The target is a BrnT family toxin from an Anaerolineales bacterium. A 70-residue minibinder runs along the edge of its sheet and lays a helix against a neighboring surface of hydrophobic and charged side chains.

Target sequence: MQSIEIVIIELLWDDWNIEHIARHDVVPDEVELSLTDEHAVFLKAKENRVMVLGRAGDRLISTVMNEQATKGQYYVITARDMSKKERAFYRAQKGKHDE

Starting binder: RLAARYEGMRRLANGNTILPLPAPLFLPPKPSPRQRARYERELAEELRAAEGDPDRREIIEAFYYALLNQ

Structure prediction before any mutation:
Amino acid sequence: MQSIEIVIIELLWDDWNIEHIARHDVVPDEVELSLTDEHAVFLKAKENRVMVLGRAGDRLISTVMNEQATKGQYYVITARDMSKKERAFYRAQKGKHDE
Amino acid sequence: RLAARYEGMRRLANGNTILPLPAPLFLPPKPSPRQRARYERELAEELRAAEGDPDRREIIEAFYYALLNQ
């Protein structure tokens, strides 16, 4: 019954994090699309970090982002294709949501 | 490029993206002692396999932190 929400307002992109995720063949549009996945799983991580497991087209993306001092602003730390365990977790939650 | 249901999303001239999105946090259940032991073993194995790869380690740590600290 408990519902806790975060509010995302703005994603911060700079040359560093764009080049960083490009190492994993990920572009900002894919991260953004994955956040809008209706089945996306948002996990609270250490400190101000949020991890997102979400689908962008046929691609399953894991993103870690950090809330900045301005509420709702998130800096994307990294993003890549989900690991096998992350995909299993994502699919298990998607199945429960469909119940 | 987002569909109409995300009408407020747009990229700014500075490269940032406005994405007004309320997102419910998934609250994993508190792990049983057996699940905790499994997650801790998996975390150690994954971090060992990702030695020298700080990006992979960042995601691994975030994932298992979320599962272990409920």
């Amino acid at each position: 019954m408990q519902s806790i929400e975060i509010v995302i307002i703005e994603l911060l992109w700079d040359d560093w994090n764009i080049e960083h995720i490009a190492r994993h063949d990920v572009v900002p549009d894919e991260v953004e699309l994955s956040l809008t996945d209706e089945h996306a799983v948002f996990l609270k991580a250490k400190e101000n970090r949020v991890m997102v497991l979400g689908r962008a087209g046929d691609r399953l993306i894991s993103t870690v982002m950090n809330e900045q001092a301005t509420k709702g602003q998130y800096y994307v730390i990294t993003a890549r294709d989900m690991s096998k365990k992350e995909r299993a977790f994502y699919r298990a939650q998607k199945g429960k949501h469909d119940e | 490029r987002l569909a109409a249901r995300y009408e407020g999303m747009r990229r700014l001239a500075n490269g940032n993206t406005i994405l007004p999105l309320p997102a419910p946090l998934f609250l994993p259940p508190k792990p049983s002692p057996r699940q905790r032991a499994r997650y801790e073993r998996e975390l150690a194995e994954e971090l060992r396999a990702a030695e020298g790869d700080p990006d992979r380690r960042e995601i691994i740590e975030a994932f298992y932190y979320a599962l272990l600290n409920q």

All structures and outcomes here are computed predictions, untested by experiment. Replacements are always in the binder, and the residues they contact belong to the target.

## Step 1: L25H

Binder Leu25 pairs its backbone with Ile4 and rests against Ile4, Ile6 and Phe42. Which way does L25H shift affinity?

Sharply downward, in the prediction. The binder shifts, His25 holds only Phe42, and binder Arg11 loses its salt bridges to Asp29 and Glu32. A polar ring probably suits this hydrophobic patch poorly.

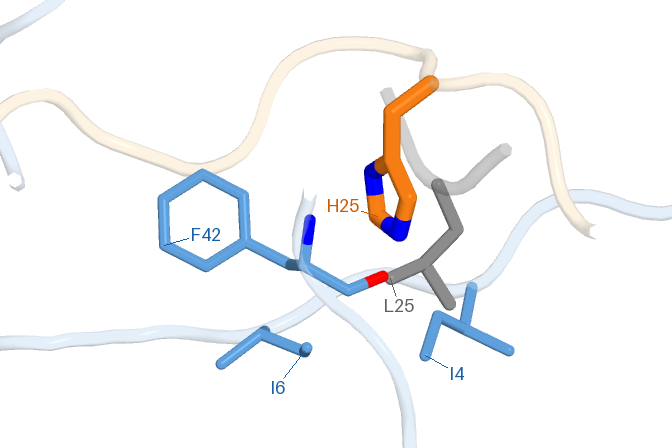
L25H near Ile4, Ile6 and Phe42, with the old binder overlaid, the old side chain gray, the new one orange and target residues blue. The close-ups each come from a single predicted structure, whose polar contacts are dashed; only those that persist from model to model count as bonds in the text.

## Step 2: F63D

Binder Phe63 lies against Leu43, Met51, Glu86 and Phe89. Could F63D cost some grip?

Yes, the predicted grip loosens greatly. No reliable placement emerges for the binder, plausibly because a negative charge replaces a ring among hydrophobic residues and beside a glutamate.

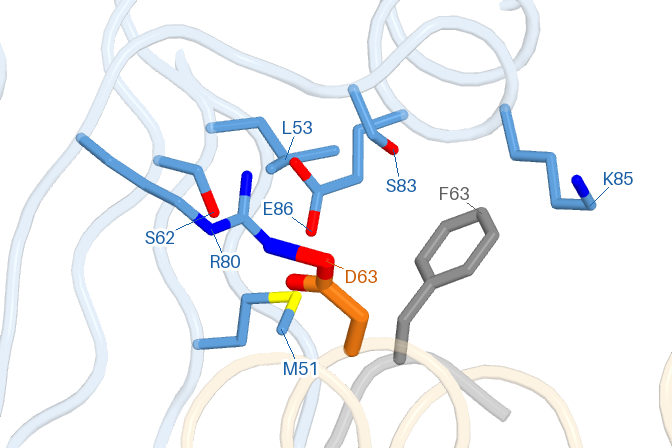
F63D with target Met51, Lys85 and Glu86.

## Step 3: Y6M

Binder Tyr6 touches Thr36 and hydrogen-bonds to its backbone. How does Y6M change binding?

It leaves predicted binding about as is. Met6 finds no lasting partner, so the Thr36 contact seems dispensable.

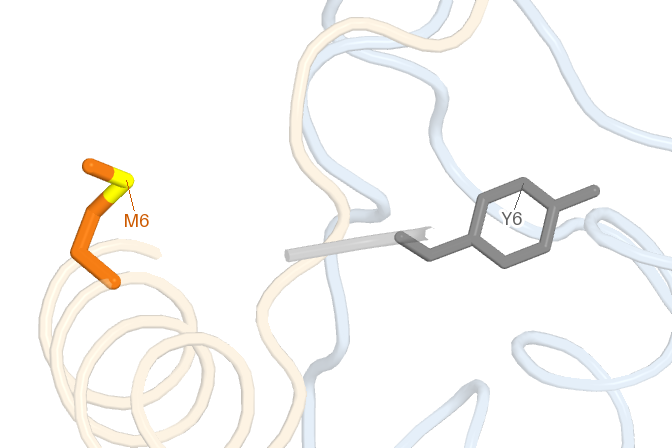
Y6M with the old binder overlaid and no target residue near enough to draw.

## Step 4: P22T

Binder Pro22, in a strand, only grazes Glu5, Ile6 and Val7. How would a version with P22T compare?

Its predicted affinity is higher, and it becomes the working design. Thr22 settles against Glu5. Threonine favors strands and restores the backbone NH that proline lacks, which may steady this segment.

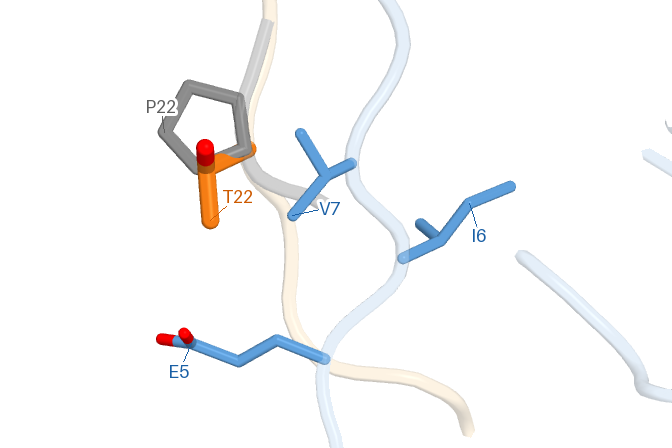
P22T with target Glu5, Ile6 and Val7.

## Step 5: L21V

Binder Leu21 pairs with Ile8 and contacts Ile8, Leu35 and Phe42. Which way does L21V move affinity?

Neither way; predicted affinity holds. The shorter Val21 keeps only Ile8, suggesting that backbone pairing matters more here than reach.

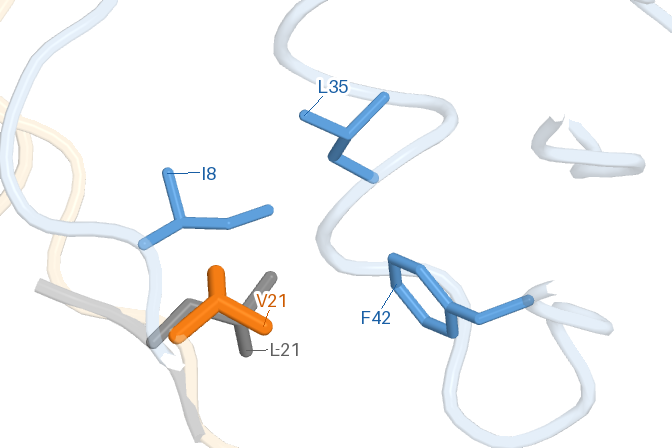
L21V with target Ile8, Leu35 and Phe42.

## Step 6: I59D

Binder Ile59 sits against Ser62, Val64, Thr78 and Arg80. Could I59D weaken the hold?

No, the modelled hold stays much as before. Asp59 touches Met51 and Arg80 and hydrogen-bonds to Ser62, perhaps offsetting lost packing and the nearby negative charge of Glu86.

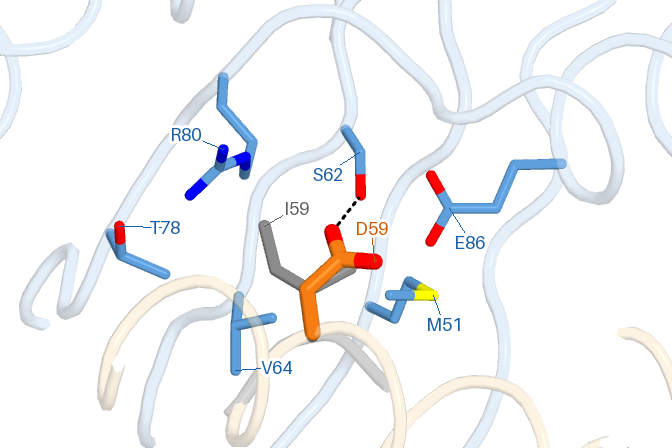
I59D with target Met51, Ser62, Arg80 and Glu86.

## Step 7: R11N/E46D/Y65F

Binder Arg11 forms salt bridges with Asp29 and Glu32, Glu46 skims Lys85, and Tyr65 leans on Ala45 and Lys46. What does R11N/E46D/Y65F do to binding?

Predicted binding hardly changes. Asn11 trades its bridges for a hydrogen bond to Glu10, Asp46 bridges to Lys85, and Phe65 keeps the tyrosine's partners. Gains and losses may cancel.

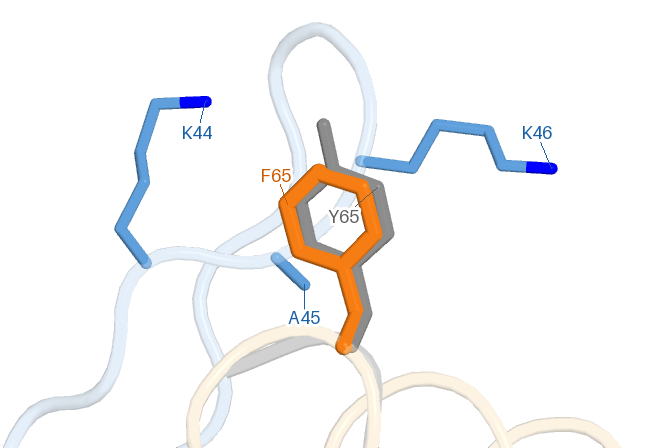
Y65F with target Lys44, Ala45 and Lys46.

## Step 8: Y65R

Binder Tyr65 still rests on Ala45 and Lys46. How would a version differing only by Y65R fare?

Its computed affinity is comparable. Arg65 makes no persistent contact, so the ring probably contributes little.

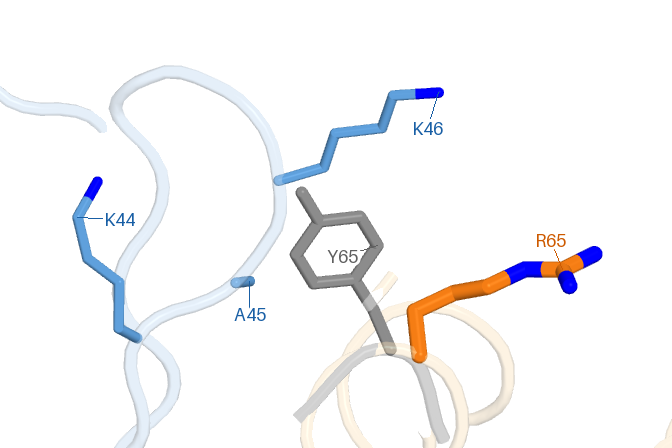
Y65R with target Lys44, Ala45 and Lys46.

## Step 9: L21I/T22R/Y65W

Binder Leu21 contacts Ile8, Leu35 and Phe42, Thr22 meets Glu5, and Tyr65 covers Ala45 and Lys46. Where does L21I/T22R/Y65W take affinity?

It likely stays level. Ile21 lets go of Phe42, Arg22 reaches Val7 and forms a salt bridge with Glu5, and Trp65 adds Lys44. These extra contacts bring no evident net benefit.

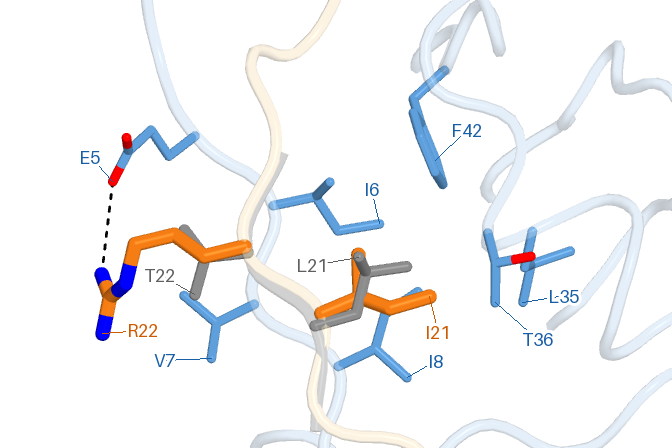
L21I/T22R with target Glu5, Val7, Ile8, Leu35 and Phe42.

## Step 10: L25F

Binder Leu25 now touches Ile4, Phe42 and Lys44. Could L25F cost some grip?

No, the predicted grip tightens, and this becomes the working design. Phe25 keeps those partners and its backbone pairing, adding Glu5, Ile6, Leu43 and Val50. A large nonpolar ring seems to fill this patch better than leucine or the polar histidine.

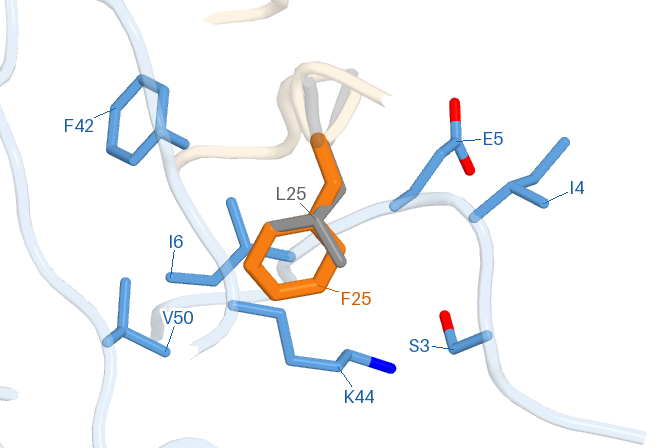
L25F with target Ile4, Ile6, Phe42, Lys44 and Val50.

## Step 11: Y6F/P20A/P24V

Binder Tyr6 touches Thr36, Pro20 brushes Ile8 and Ile9, and Pro24 brushes Ile4, Glu5 and Phe42. How does Y6F/P20A/P24V affect binding?

It erodes predicted binding. Phe6 keeps Thr36, while Ala20 and Val24 remain marginal at the interface. The contacts explain little, though the prolines may help hold the chain's shape.

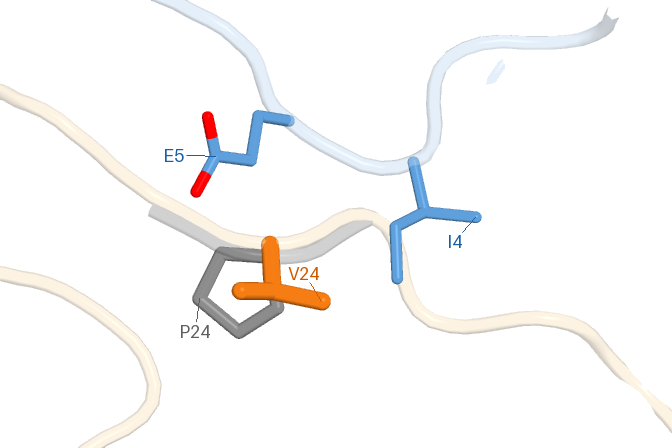
P24V with target Ile4 and Glu5.

## Step 12: I18V/L21F/F26N

Binder Ile18 meets Glu10, Leu21 meets Ile8, and Phe26 spans Val41, Leu43, Phe89 and Gln93. How would a version with I18V/L21F/F26N compare?

Its predicted affinity is lower. Val18 nearly loses Glu10, and Phe21 adds Leu35 and Phe42. Asn26 preserves the backbone pairing with Phe42 but packs only against Val41. Lost hydrophobic cover there is a plausible cause, though not isolated.

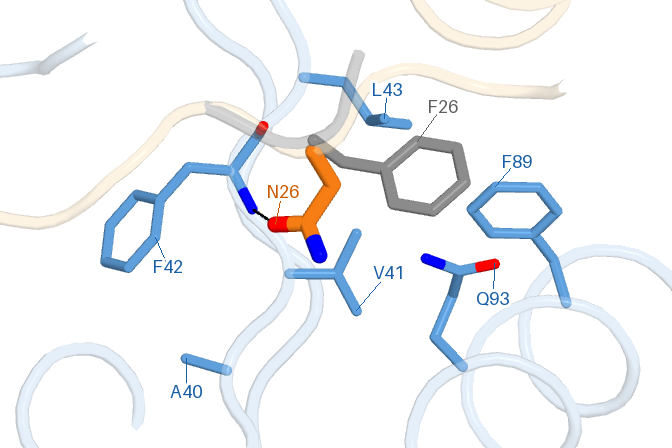
F26N with target Val41, Phe42, Leu43, Phe89 and Gln93.

## Step 13: F26V

Binder Phe26 again spans Val41, Leu43, Phe89 and Gln93. Which way does F26V alone shift affinity?

Neither way, by the prediction. Val26 retains all these partners and the pairing with Phe42, so a smaller hydrophobic side chain apparently suffices.

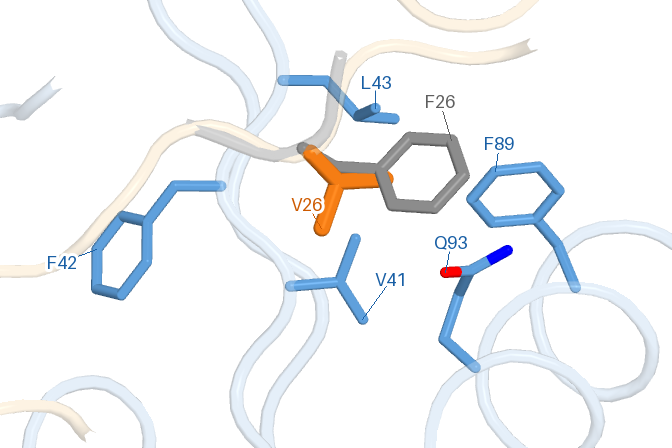
F26V with target Val41, Leu43, Phe89 and Gln93.

## Step 14: A23L/D55K/E58Q

Binder Ala23 pairs with Ile6 and touches Phe42, Asp55 hydrogen-bonds to His20 and His24, and Glu58 bridges to Arg49. Could A23L/D55K/E58Q loosen the grip?

Yes, the modelled grip loosens. Leu23 keeps the same partners, Lys55 trades the histidine bonds for one to Ile77's backbone, and Gln58 loses the salt bridge. The more positive helix may suit this basic surface less well.

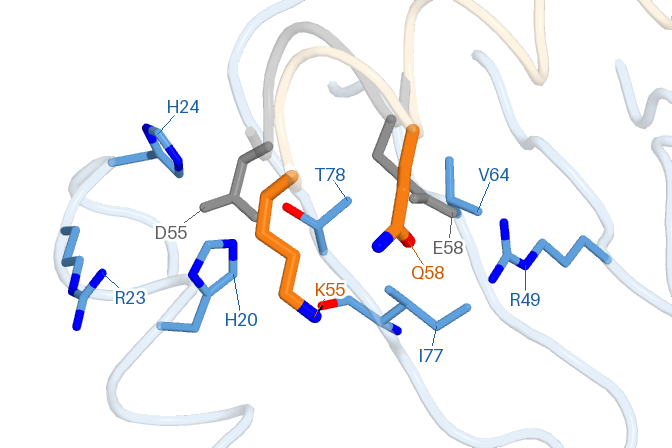
D55K/E58Q with target His20, His24, Arg49 and Ile77.

## Step 15: A66L

Binder Ala66 sits against Leu43. What does A66L do to binding?

It severely erodes predicted binding. Leu66 still touches Leu43, so the contacts give no explanation; the helix may lack room for a larger side chain.

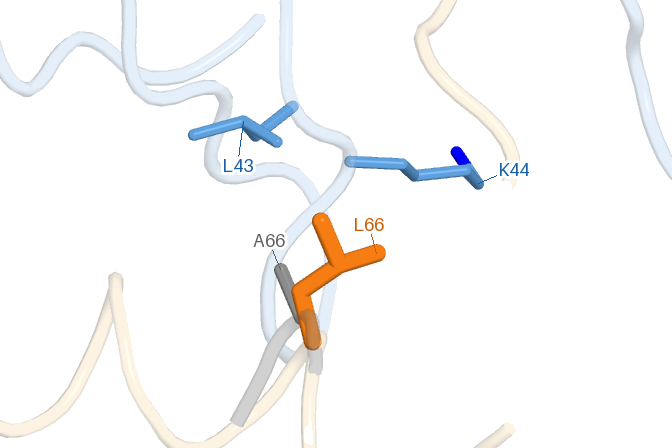
A66L with target Leu43 and Lys44.

## Step 16: Y6F

Binder Tyr6 lies on Thr36. How would a version differing only by Y6F compare?

Its expected affinity is about the same. Phe6 keeps the contact, so the hydroxyl seems unnecessary. This also points to the proline replacements as the likelier trouble in step 11.

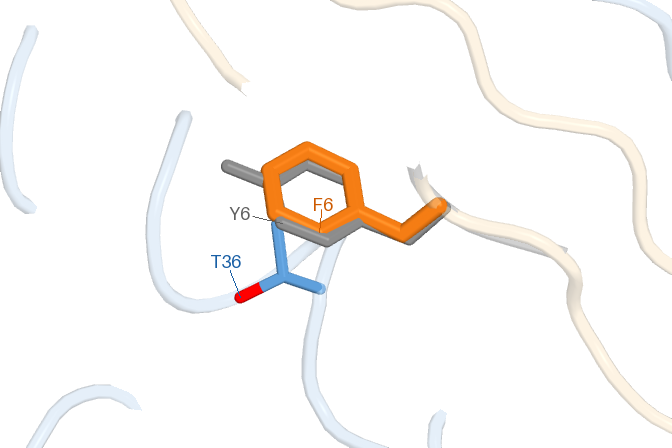
Y6F with target Thr36.

## Step 17: Y6F/D55S/I59T

Binder Tyr6 touches Thr36, Asp55 bonds to His20 and His24, and Ile59 contacts Ser62, Val64, Thr78 and Arg80. Which way does Y6F/D55S/I59T move affinity?

Upward; affinity likely rises, and all three replacements enter the working design. Phe6 stays on Thr36, Ser55 hydrogen-bonds to His24, Thr78 and Arg80, and Thr59 meets Met51, Val64 and Arg80. Since Y6F alone is neutral, the gain probably comes from the helix, where small hydroxyl side chains may fit the partly polar surface.

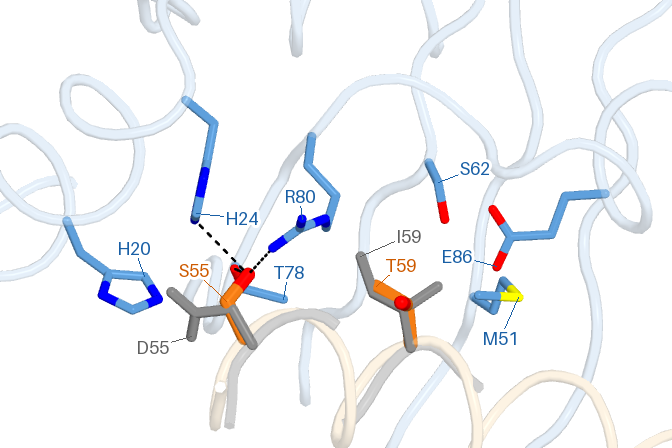
D55S/I59T with target His24, Met51, Thr78 and Arg80.

## Step 18: L12G/L19F/S55D

Binder Leu12 grazes Glu10, Leu19 contacts Glu32 and Leu35, and Ser55 bonds to His24, Thr78 and Arg80. Could L12G/L19F/S55D cost some grip?

Yes, the predicted hold weakens. Gly12 has no stable contact, Phe19 adds Ile8, Leu11 and Thr36, and Asp55 exchanges Thr78 and Arg80 for His20 and a salt bridge with Arg23. Binder Asp53 and Arg56 lose their bridges to Arg80 and Glu86. The disturbed polar network may be responsible, but so may a more flexible strand or a bulkier residue 19.

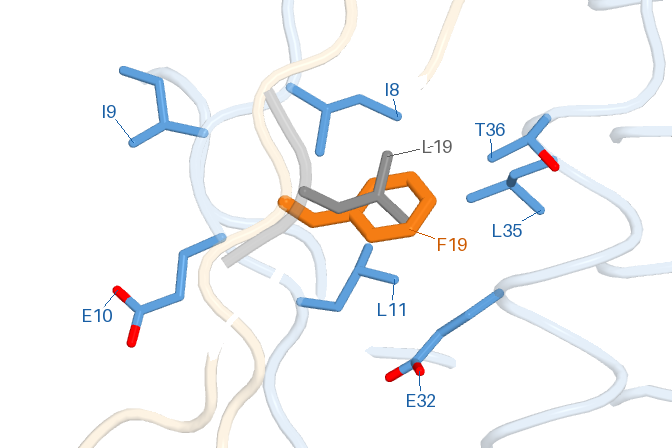
L19F with target Ile8, Leu11, Glu32, Leu35 and Thr36.

## Step 19: F6E/T59I/Y65W

Binder Phe6 touches Thr36, Thr59 meets Met51, Val64 and Arg80, and Tyr65 rests on Ala45 and Lys46. How does F6E/T59I/Y65W change binding?

Predicted binding stays roughly as is. Glu6 leaves the target, Ile59 adds Ser62 and Thr78, and Trp65 adds Lys44. Tolerance of isoleucine hints that Ser55 matters more than Thr59, though it is never tested alone.

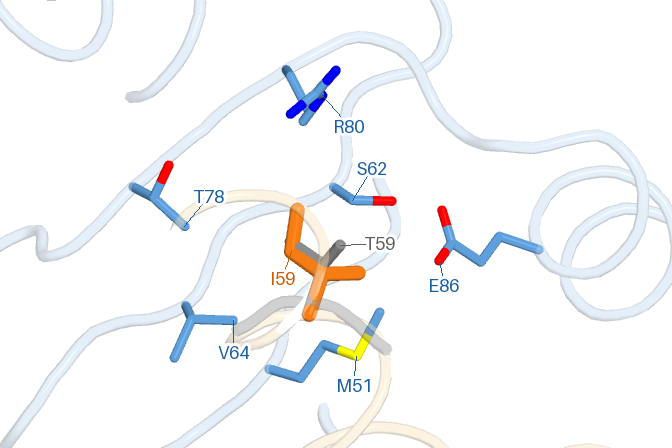
T59I with target Met51, Ser62, Val64, Thr78 and Arg80.

## The overall design

The best design comes from step 17 and carries Y6F/P22T/L25F/D55S/I59T. Its interface is confidently modelled, and its predicted binding is far better than the starting binder's.

Final binder: RLAARFEGMRRLANGNTILPLTAPFFLPPKPSPRQRARYERELAEELRAAEGDPSRRETIEAFYYALLNQ

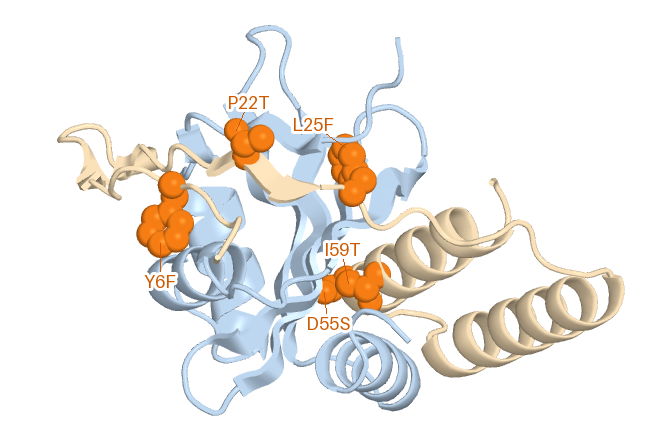
The final complex, with the target pale blue, the binder pale orange and side chains that differ from the start as orange spheres.

## What does this target want?

The predictions favor a binder whose backbone, from residue 17 to 26, pairs with the target's Leu11, Ile9, Ile8, Ile6, Ile4 and Phe42. Along that stretch they favor threonine over proline at binder position 22, a large nonpolar ring at 25, and a hydrophobic side chain at 26, where valine serves as well as phenylalanine.

On the binder's helix, they favor phenylalanine at 63 against the target's Leu43, Met51 and Phe89, and a small alanine at 66. With less certainty, they favor serine at 55 among the target's His24, Thr78 and Arg80, and glutamate at 58 facing its Arg49. Binder positions 6, 21, 59 and 65 tolerate variety.

The predictions argue most strongly against histidine at 25, aspartate at 63 and leucine at 66, and more tentatively against asparagine at 26 or removing both prolines at 20 and 24.